# Swaps on a Three-Helix Minibinder for Beta-hydroxyacyl-ACP Dehydratase

The target is a beta-hydroxyacyl-ACP dehydratase from a Planctomycetota bacterium, and the sequence shown may be one domain of it. Enzymes of this family take part in fatty acid synthesis. The binder is a minibinder of 67 residues.

Target sequence: MVDRAIWVSEDRLQCMGVKHCRDDEFWVKCHIPGRPIFPGVLQIEASAQLSSWLFRTRYPALGFLGFMRCDNVIFRGQVVPGDSFYMLIKEVSANPKRFVSDVQGLVNNKLVFEARVTGFAM

Starting binder sequence: PNYRMLFEVIDSMMTQGRAKKNPRVQRIRRQLKALINKKRMSKKDKAEFIRLVMEVPKIAEEDAENQ

Co-folded model of the target and the binder:
């Protein structure tokens, strides 16, 4: 769901990524007919994927992530086809088996998404 | 909105690698520091803060293309 990691901090605890919302994506026709809106659950998914990727850069021996959790999810604006959804990730705690990251999504000079994401290595 | 977290992430970007030496980036860093250090940001200040934050990755992309 993430098109590119734009930047990764030297300590690999922070990063920025981007998702370019195209008008030919699967959700455009069904969410919502006549008014395409990038679904909030896919904003969560994109930020969780980027957070997991960042975590794996420090623990390359990890096999797979199991249970994922999200907390304090706030949507403050809509994301539409043509928008670029920028994600800023700050990992706030981690050990080899789990991470907790704060995430923020930016579109069109506005903070549109915030959440805390937790992942578990299995 | 957690503007402090936003600033911490972007400040790390602005102070590491090639961005550290880019005068356009460092000008934005001074502007962002001035905004985040205000006693209270107005609605207009908050919009400008986010606009400046989003400018940084655009400059980094331009630098990569010119290399």
């Amino acid at each position: 769901m993430v098109d590119r990691a734009i930047w990764v901090s030297e300590d690999r605890l922070q990063c920025m990524g981007v998702k370019h919302c195209r008008d030919d994506e699967f959700w455009v026709k069904c969410h919502i007919p006549g008014r395409p809106i990038f679904p909030g659950v896919l904003q969560i998914e994109a930020s969780a994927q980027l957070s997991s990727w960042l975590f794996r850069t420090r623990y390359p021996a990890l096999g797979f992530l199991g249970f994922m959790r999200c907390d304090n999810v706030i949507f403050r604006g809509q994301v539409v086809p043509g928008d670029s959804f920028y994600m800023l990730i700050k990992e706030v705690s981690a050990n080899p088996k789990r991470f907790v990251s704060d995430v923020q999504g930016l579109v069109n000079n506005k903070l549109v998404f915030e959440a805390r994401v937790t992942g578990f290595a299995m | 909105p957690n503007y402090r977290m936003l600033f911490e992430v972007i400040d790390s970007m602005m102070t590491q690698g090639r961005a550290k030496k880019n005068p356009r980036v460092q000008r934005i860093r001074r502007q962002l520091k001035a905004l985040i250090n205000k006693k209270r940001m107005s609605k207009k200040d908050k919009a400008e803060f986010i606009r400046l934050v989003m400018e940084v990755p655009k400059i980094a992309e331009e630098d990569a293309e010119n290399q």

## The site and the starting interface

All structures and outcomes here were computed; nothing was measured in an assay, so whether any of these designs binds is unknown.

The site on the target is built mostly from strands. Its greasy part includes Ile6, Trp7, Met16, Leu88 and Leu106. Around these lie polar and charged residues, among them Arg4, Gln14, Lys90, Gln104 and Asn109.

The binder meets this surface with its first loop, helix 1 and helix 3. In the loop, Pro1 rests against the target's Arg76 and Leu111, while the backbone of Asn2 hydrogen-bonds to Gln104 and Glu114. Along helix 1, Met5 touches Lys90, Asp102 and Gln104, Leu6 covers Leu88 and Leu106, and Glu8 forms a salt bridge with Lys90. Val9 sits against Gln14 and Leu88, and Ser12 and Met13 both reach Trp7. Just past the helix, Gln16 hydrogen-bonds to the backbone of the target's Glu10.

Helix 3 supplies the other half. Ile50 and Arg51 lie near Asn109, Met54 touches Tyr86 and Leu106, Pro57 meets Ile6 and Met16, and Glu61 pairs with Arg4.

Each trial below made one swap in the template, the best design so far. A swap was carried forward only if the prediction improved.

## Trial 1: Ser12Glu

Ser12, on helix 1 of the binder, was replaced by glutamate. Computed binding went down, and the template kept its serine.

The serine had touched the target's Trp7 and hydrogen-bonded to Gln14. The glutamate still touched both residues, but the hydrogen bond was no longer seen, and the new negative charge sat close to the target's Asp11. Repulsion between like charges is a likely reason for the loss. A small, neutral, polar side chain avoids that problem.

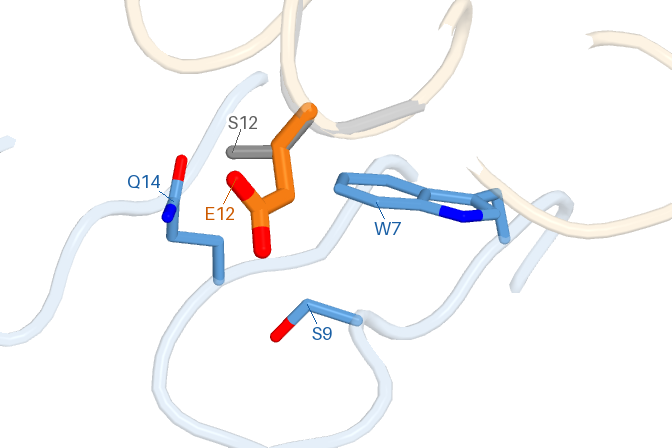
Close-up of Ser12Glu, with the old side chain in gray, the new one in orange and the target's Trp7, Ser9 and Gln14 in blue. Here and below, any dashes link polar atoms that lie close in one sampled model; the description keeps to bonds found in a majority of the models.

## Trial 2: Val9Tyr

This swap put a tyrosine in place of Val9, near the middle of helix 1. The variant was predicted to bind far more weakly, so valine stayed.

Val9 had made compact contact with the target's Gln14 and Leu88. Tyrosine kept those contacts, added Ile89 and Lys90, and hydrogen-bonded to the backbone of Cys15 and Ile89. On paper that is a richer set. Elsewhere, however, the backbone hydrogen bonds from the binder's Asn2 to Gln104 and Glu114 were lost, as was Met5's contact with Lys90. The tyrosine was probably too bulky for this position, gaining local contacts at the expense of the neighboring ones. A longer contact list does not guarantee a better prediction.

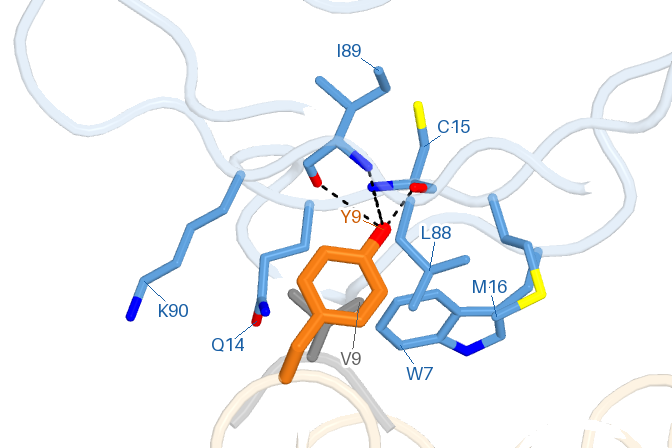
Close-up of Val9Tyr, with the target's Trp7, Gln14, Cys15, Met16, Leu88, Ile89 and Lys90.

## Trial 3: Arg51Thr

Arg51, on helix 3, became threonine. The result was expected to be a weaker binder, and the arginine was retained.

The long arginine side chain had lain against the target's Asn109. Threonine is much shorter and made only marginal contact there. Nearby, the binder's Ile50 also lost its contact with Leu111. The reduced reach may account for the drop, although one trial cannot say whether length, charge or the shift at Ile50 mattered most.

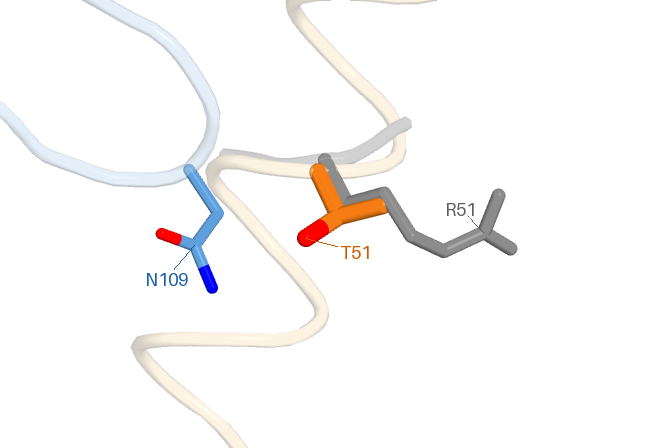
Close-up of Arg51Thr, with the target's Asn109.

## Trial 4: Pro1Gly

At the very start of the binder, Pro1 was exchanged for glycine. Predicted binding was unchanged, and the template went on with proline.

Pro1 had rested on the target's Arg76 and Leu111. Glycine, which has no side chain beyond a hydrogen, was left with faint contacts to those two residues and Glu114. Two contacts on helix 3 also disappeared, Ile50 with Leu111 and Pro57 with Ile6. Since none of this moved the prediction, the proline's contacts at the edge of the site seem to contribute little.

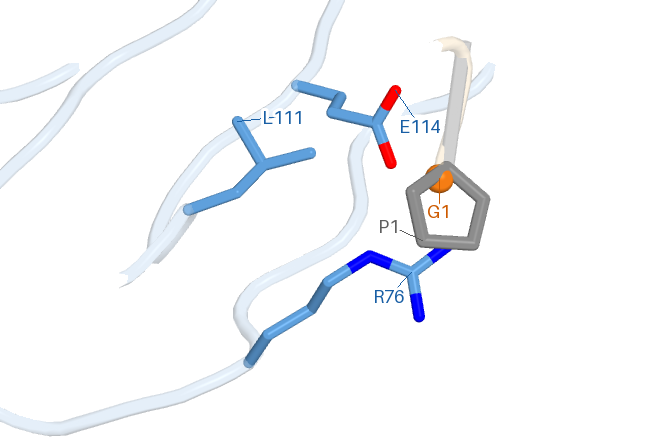
Close-up of Pro1Gly, with the target's Arg76, Leu111 and Glu114.

## Trial 5: Ala47Lys

Ala47 lies near the beginning of helix 3, and here it was changed to lysine. The computation saw no real difference in binding, so the alanine was kept.

The alanine had only grazed the target's Asn109, and the lysine did no more than that despite its length and positive charge. A side chain that finds no partner has little to offer, which fits the flat result. The same two helix 3 contacts as in the previous trial, from Ile50 and Pro57, were missing again, with no visible penalty.

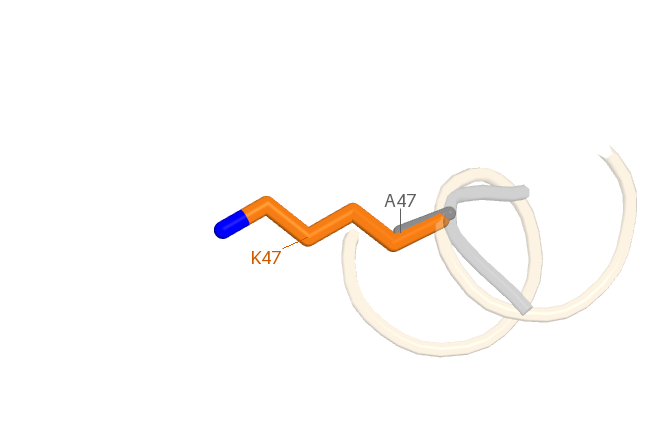
Close-up of Ala47Lys, where no target residue is close enough to be drawn.

## Trial 6: Leu6Gln

Leu6, on helix 1, was swapped for glutamine, a polar side chain in place of a greasy one. Predicted binding stayed about the same, and leucine remained in the template.

Leu6 had covered the target's Leu88 and Leu106, with its backbone hydrogen-bonded to Gln104. Glutamine still touched Leu88, gave up Leu106, and used its side chain to contact and hydrogen-bond to Gln104. The binder's Met5 also picked up contacts with Leu88 and Val103, while Pro1 lost Arg76 and Asn2 lost its backbone hydrogen bond to Glu114. The new polar contact may have offset the lost greasy one. This spot, where Leu88 and Gln104 are both within reach, appears to tolerate either character.

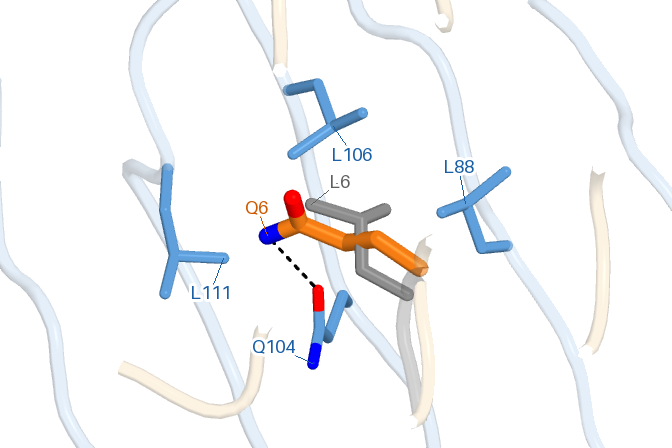
Close-up of Leu6Gln, with the target's Leu88, Gln104, Leu106 and Leu111.

## Trial 7: Met13Tyr

Next, Met13 near the end of helix 1 was changed to tyrosine. Predicted binding was improved, and the template from here on carried Tyr13.

The methionine had touched only the target's Trp7. The tyrosine kept that contact and added Met16. Its broad aromatic ring is well suited to lying against greasy and aromatic neighbors, which is a reasonable explanation for the gain. The rest of the interface shifted as well: Met5 reached Val103 and Ile10 reached Leu88, while Leu6 exchanged Leu88 for Gln104. On helix 3, Ile50 lost Leu111 and Pro57 lost Ile6, so the improvement came in spite of some lost contacts.

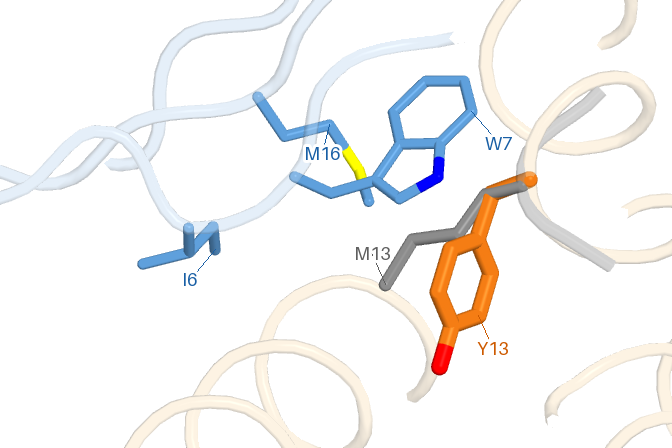
Close-up of Met13Tyr, with the target's Ile6, Trp7 and Met16.

## Trial 8: Glu61Tyr

Glu61, toward the end of helix 3, was replaced by tyrosine. No change in binding was predicted, and the glutamate stayed in place.

In the template at this stage, Glu61 touched the target's Ile6 and Tyr86 and hydrogen-bonded to His20 and Tyr86. Tyrosine kept the hydrogen bond to His20 and the contact with Ile6, gained Arg4 and Val18, and lost Tyr86. Two binder neighbors gave up contacts too, Arg51 with Asn109 and Lys58 with Tyr86. Gains and losses look roughly balanced. Both side chains can hydrogen-bond, and that shared ability may be why either one serves here.

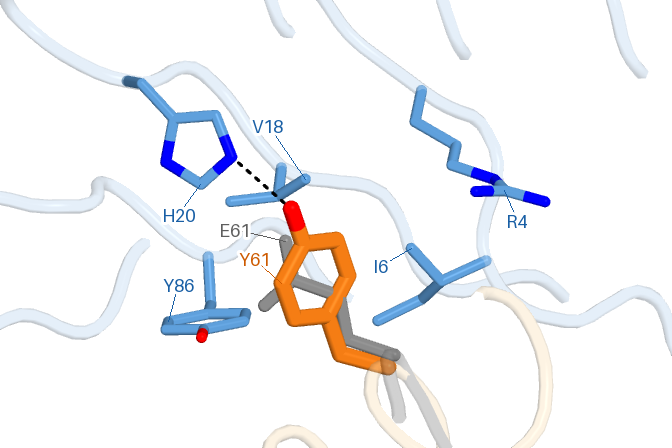
Close-up of Glu61Tyr, with the target's Arg4, Ile6, Val18, His20 and Tyr86.

## Trial 9: Pro57Leu

Pro57, in the middle of helix 3, was changed to leucine. This version was predicted to bind more tightly, and Leu57 joined Tyr13 in the template.

The proline had touched the target's Met16 and Tyr86; the leucine held both and added Leu88. On helix 1, Leu6 regained Leu88 and Val9 contacted Gln14 and Met16, while Ile10 let go of Leu88. Lys58 also lost Tyr86. Proline generally fits poorly inside a helix because its backbone cannot make the usual helical hydrogen bond, so its removal may be what helped.

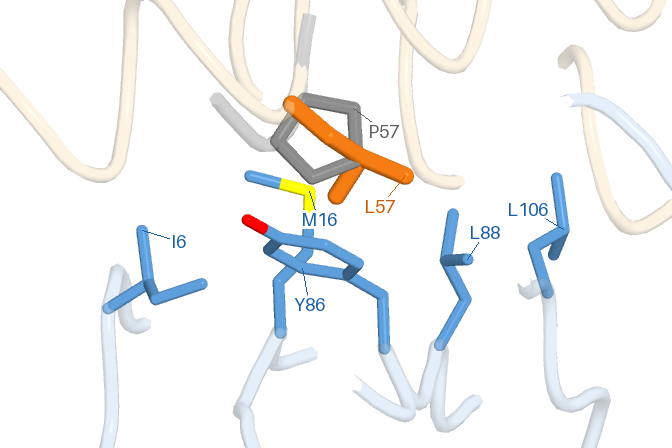
Close-up of Pro57Leu, with the target's Ile6, Met16, Tyr86, Leu88 and Leu106.

## Trial 10: Arg51His

Position 51 came up again, this time with histidine in place of arginine. Computed binding held steady, and the arginine was not replaced.

As with threonine earlier, the new side chain only brushed the target's Asn109, where arginine had made fuller contact. Yet threonine was predicted to be worse and histidine was not. Loss of the Asn109 contact therefore cannot be the whole story, and the contacts do not settle the difference. The template had also changed between the two trials, which makes the comparison less direct.

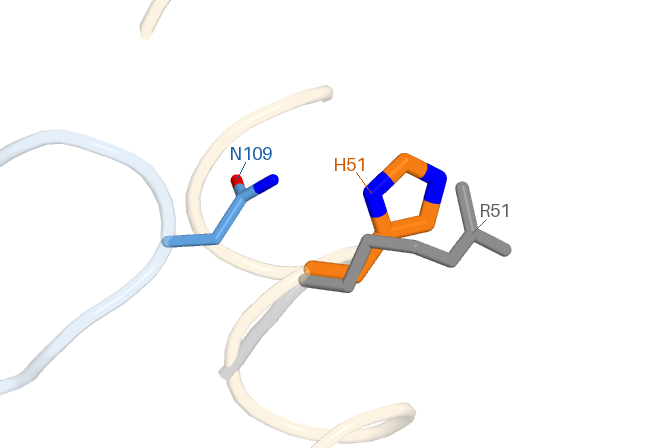
Close-up of Arg51His, with the target's Asn109.

## Trial 11: Arg51Met

Methionine was then tried at the same position. Again the predicted binding was level with the template's, and Arg51 was kept.

Methionine is long like arginine but uncharged, and it preserved the contact with the target's Asn109. Its neutral result suggests that a positive charge is not essential here, which agrees with there being no salt bridge from Arg51 in the model.

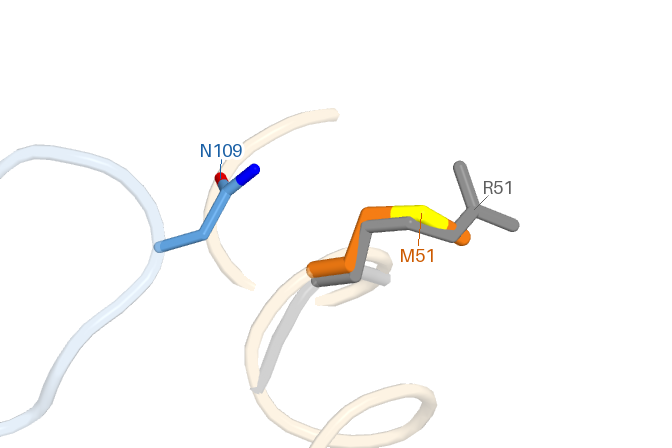
Close-up of Arg51Met, with the target's Asn109.

## Trial 12: Leu57Ala

The new Leu57 was cut back to alanine. Binding was predicted to be no different, so the template held on to leucine.

Leu57 had touched the target's Met16, Tyr86 and Leu88. The much smaller alanine only skimmed Ile6, Met16 and Tyr86. Around it, Ile10 gained Met16, and both Ile50 and Val53 gained Leu106, while Asn2 lost its backbone hydrogen bond to Glu114 and Val9 lost Met16. Leucine's extra contacts therefore seem to matter less than they first appear. Leucine and alanine both suit a helix, which fits the idea that removing proline was the useful part of the earlier swap.

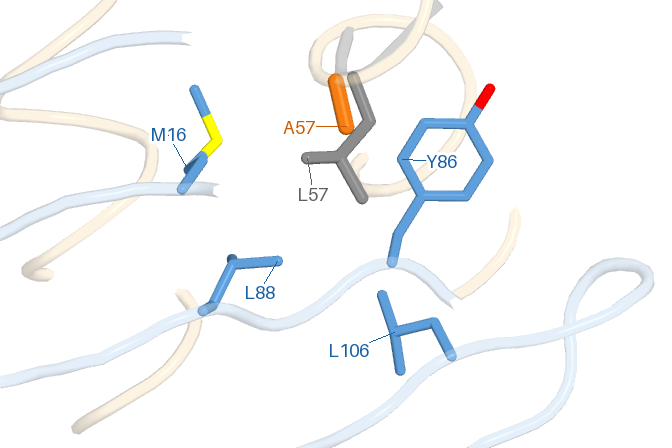
Close-up of Leu57Ala, with the target's Met16, Tyr86, Leu88 and Leu106.

## Trial 13: Ile10Gly

On helix 1, Ile10 was reduced to glycine. The prediction did not move, and isoleucine stayed.

Ile10 had made only light contact with the target's Met16 and Leu88, and glycine kept a trace of the Met16 contact. With so little at stake, a small effect at the interface is unsurprising. Glycine usually loosens a helix, but no cost from that showed in the predicted binding.

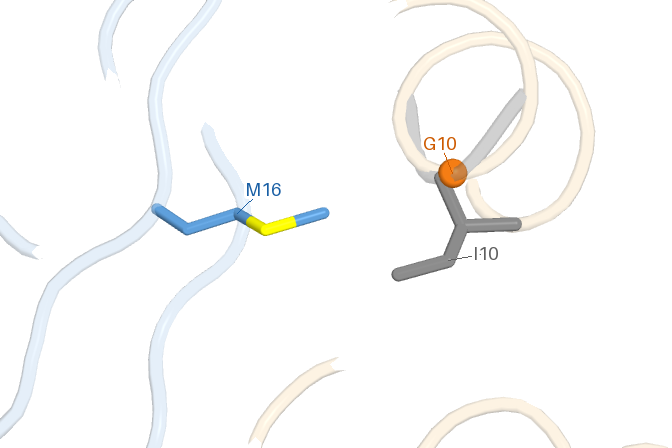
Close-up of Ile10Gly, with the target's Met16.

## Trial 14: Val9Ala

Val9 was revisited, now with a smaller residue, alanine. Predicted binding was essentially unaltered, and valine was retained.

The valine had touched the target's Gln14, Met16 and Leu88; alanine kept only Leu88. Ile10 gained Leu88 and Gln16 gained Trp7 and Ser9, whereas Pro1 lost Leu111 and Met5 lost Ile89 and Lys90. Set beside the large drop with tyrosine, this suggests that the position accepts a small side chain far more readily than a bulky one.

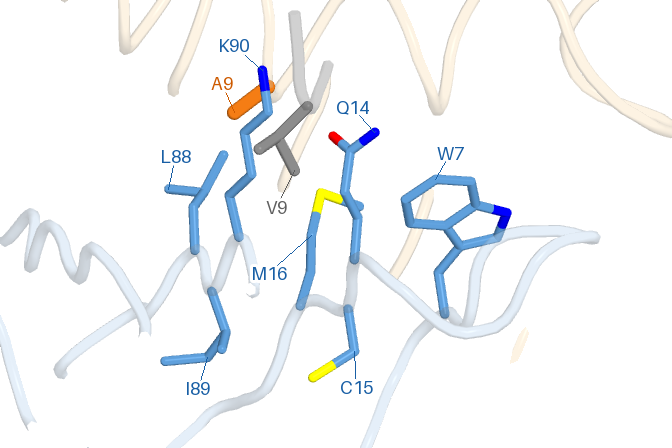
Close-up of Val9Ala, with the target's Trp7, Gln14, Cys15, Met16, Leu88, Ile89 and Lys90.

## Trial 15: Tyr13Phe

Tyr13 was changed to phenylalanine, which removes only the hydroxyl group. The two versions were predicted to bind equally well, and the template kept tyrosine.

Both rings touched the target's Trp7 and Met16, and the tyrosine had shown no hydrogen bond to the target. The aromatic ring, rather than the hydroxyl, is therefore the likelier source of the benefit at this position.

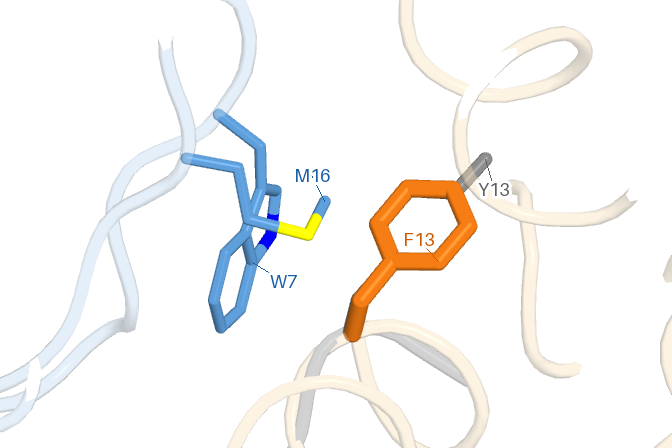
Close-up of Tyr13Phe, with the target's Trp7 and Met16.

## Trial 16: Glu65Ala

Near the end of helix 3, Glu65 was swapped for alanine. Predicted binding was unchanged, and the glutamate remained.

Glu65 had come only slightly within reach of the target's Arg4, and alanine did the same. Opposite charges could attract here, but the model showed no salt bridge, so there was little for the swap to remove.

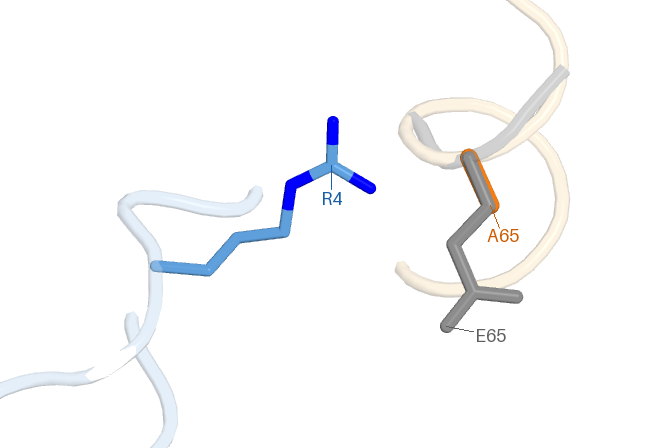
Close-up of Glu65Ala, with the target's Arg4.

## The final design

The best design overall is the one that carries Met13Tyr plus Pro57Leu. It is predicted to bind far more tightly than the starting design, and its modelled interface is a confident one.

Final binder sequence: PNYRMLFEVIDSYMTQGRAKKNPRVQRIRRQLKALINKKRMSKKDKAEFIRLVMEVLKIAEEDAENQ

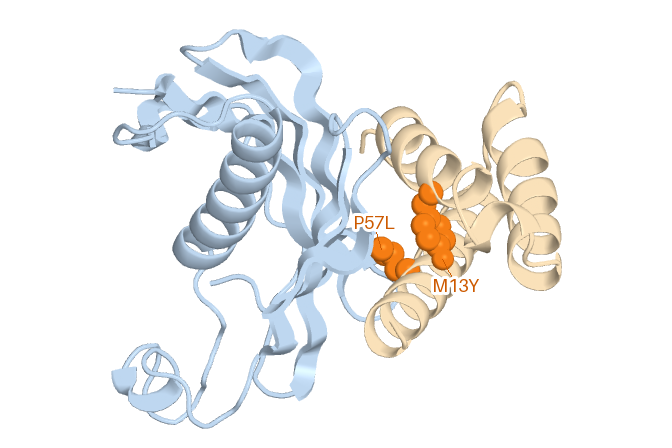
The whole final complex, with the target in pale blue, the binder in pale orange and the side chains that differ from the start as orange spheres.

## What this target wants from a binder

The predictions favor an aromatic side chain at position 13 of the binder, set against the target's Trp7 and Met16. Tyrosine and phenylalanine did equally well there, and tyrosine did better than methionine.

At position 57, facing Met16 and Tyr86, they favor a residue that suits a helix. Leucine improved on proline, and alanine matched leucine, so filling the space seems less important than avoiding proline.

Position 9 calls for something small. Valine and alanine were equivalent, while tyrosine was much worse despite its added contacts. Position 12, beside Trp7 and Gln14, favors a small polar residue such as serine; a negative charge is best avoided so close to the target's Asp11.

Position 51, next to Asn109, is less clear. Arginine, histidine and methionine were level, and threonine was worse in an earlier template, so a larger side chain is the safer choice.

Other positions look permissive. Position 6 took leucine or glutamine, and position 61 took glutamate or tyrosine. The single swaps at positions 1, 10, 47 and 65 had no predicted effect, which leaves them open for other needs, such as solubility.

Several contacts were never tested: the backbone hydrogen bonds of Asn2, Met5 near Lys90 and Gln104, the Glu8 salt bridge with Lys90, Gln16 with Glu10, and Met54 against Tyr86 and Leu106. They persist in the final model, so keeping them is prudent, but their importance is an assumption.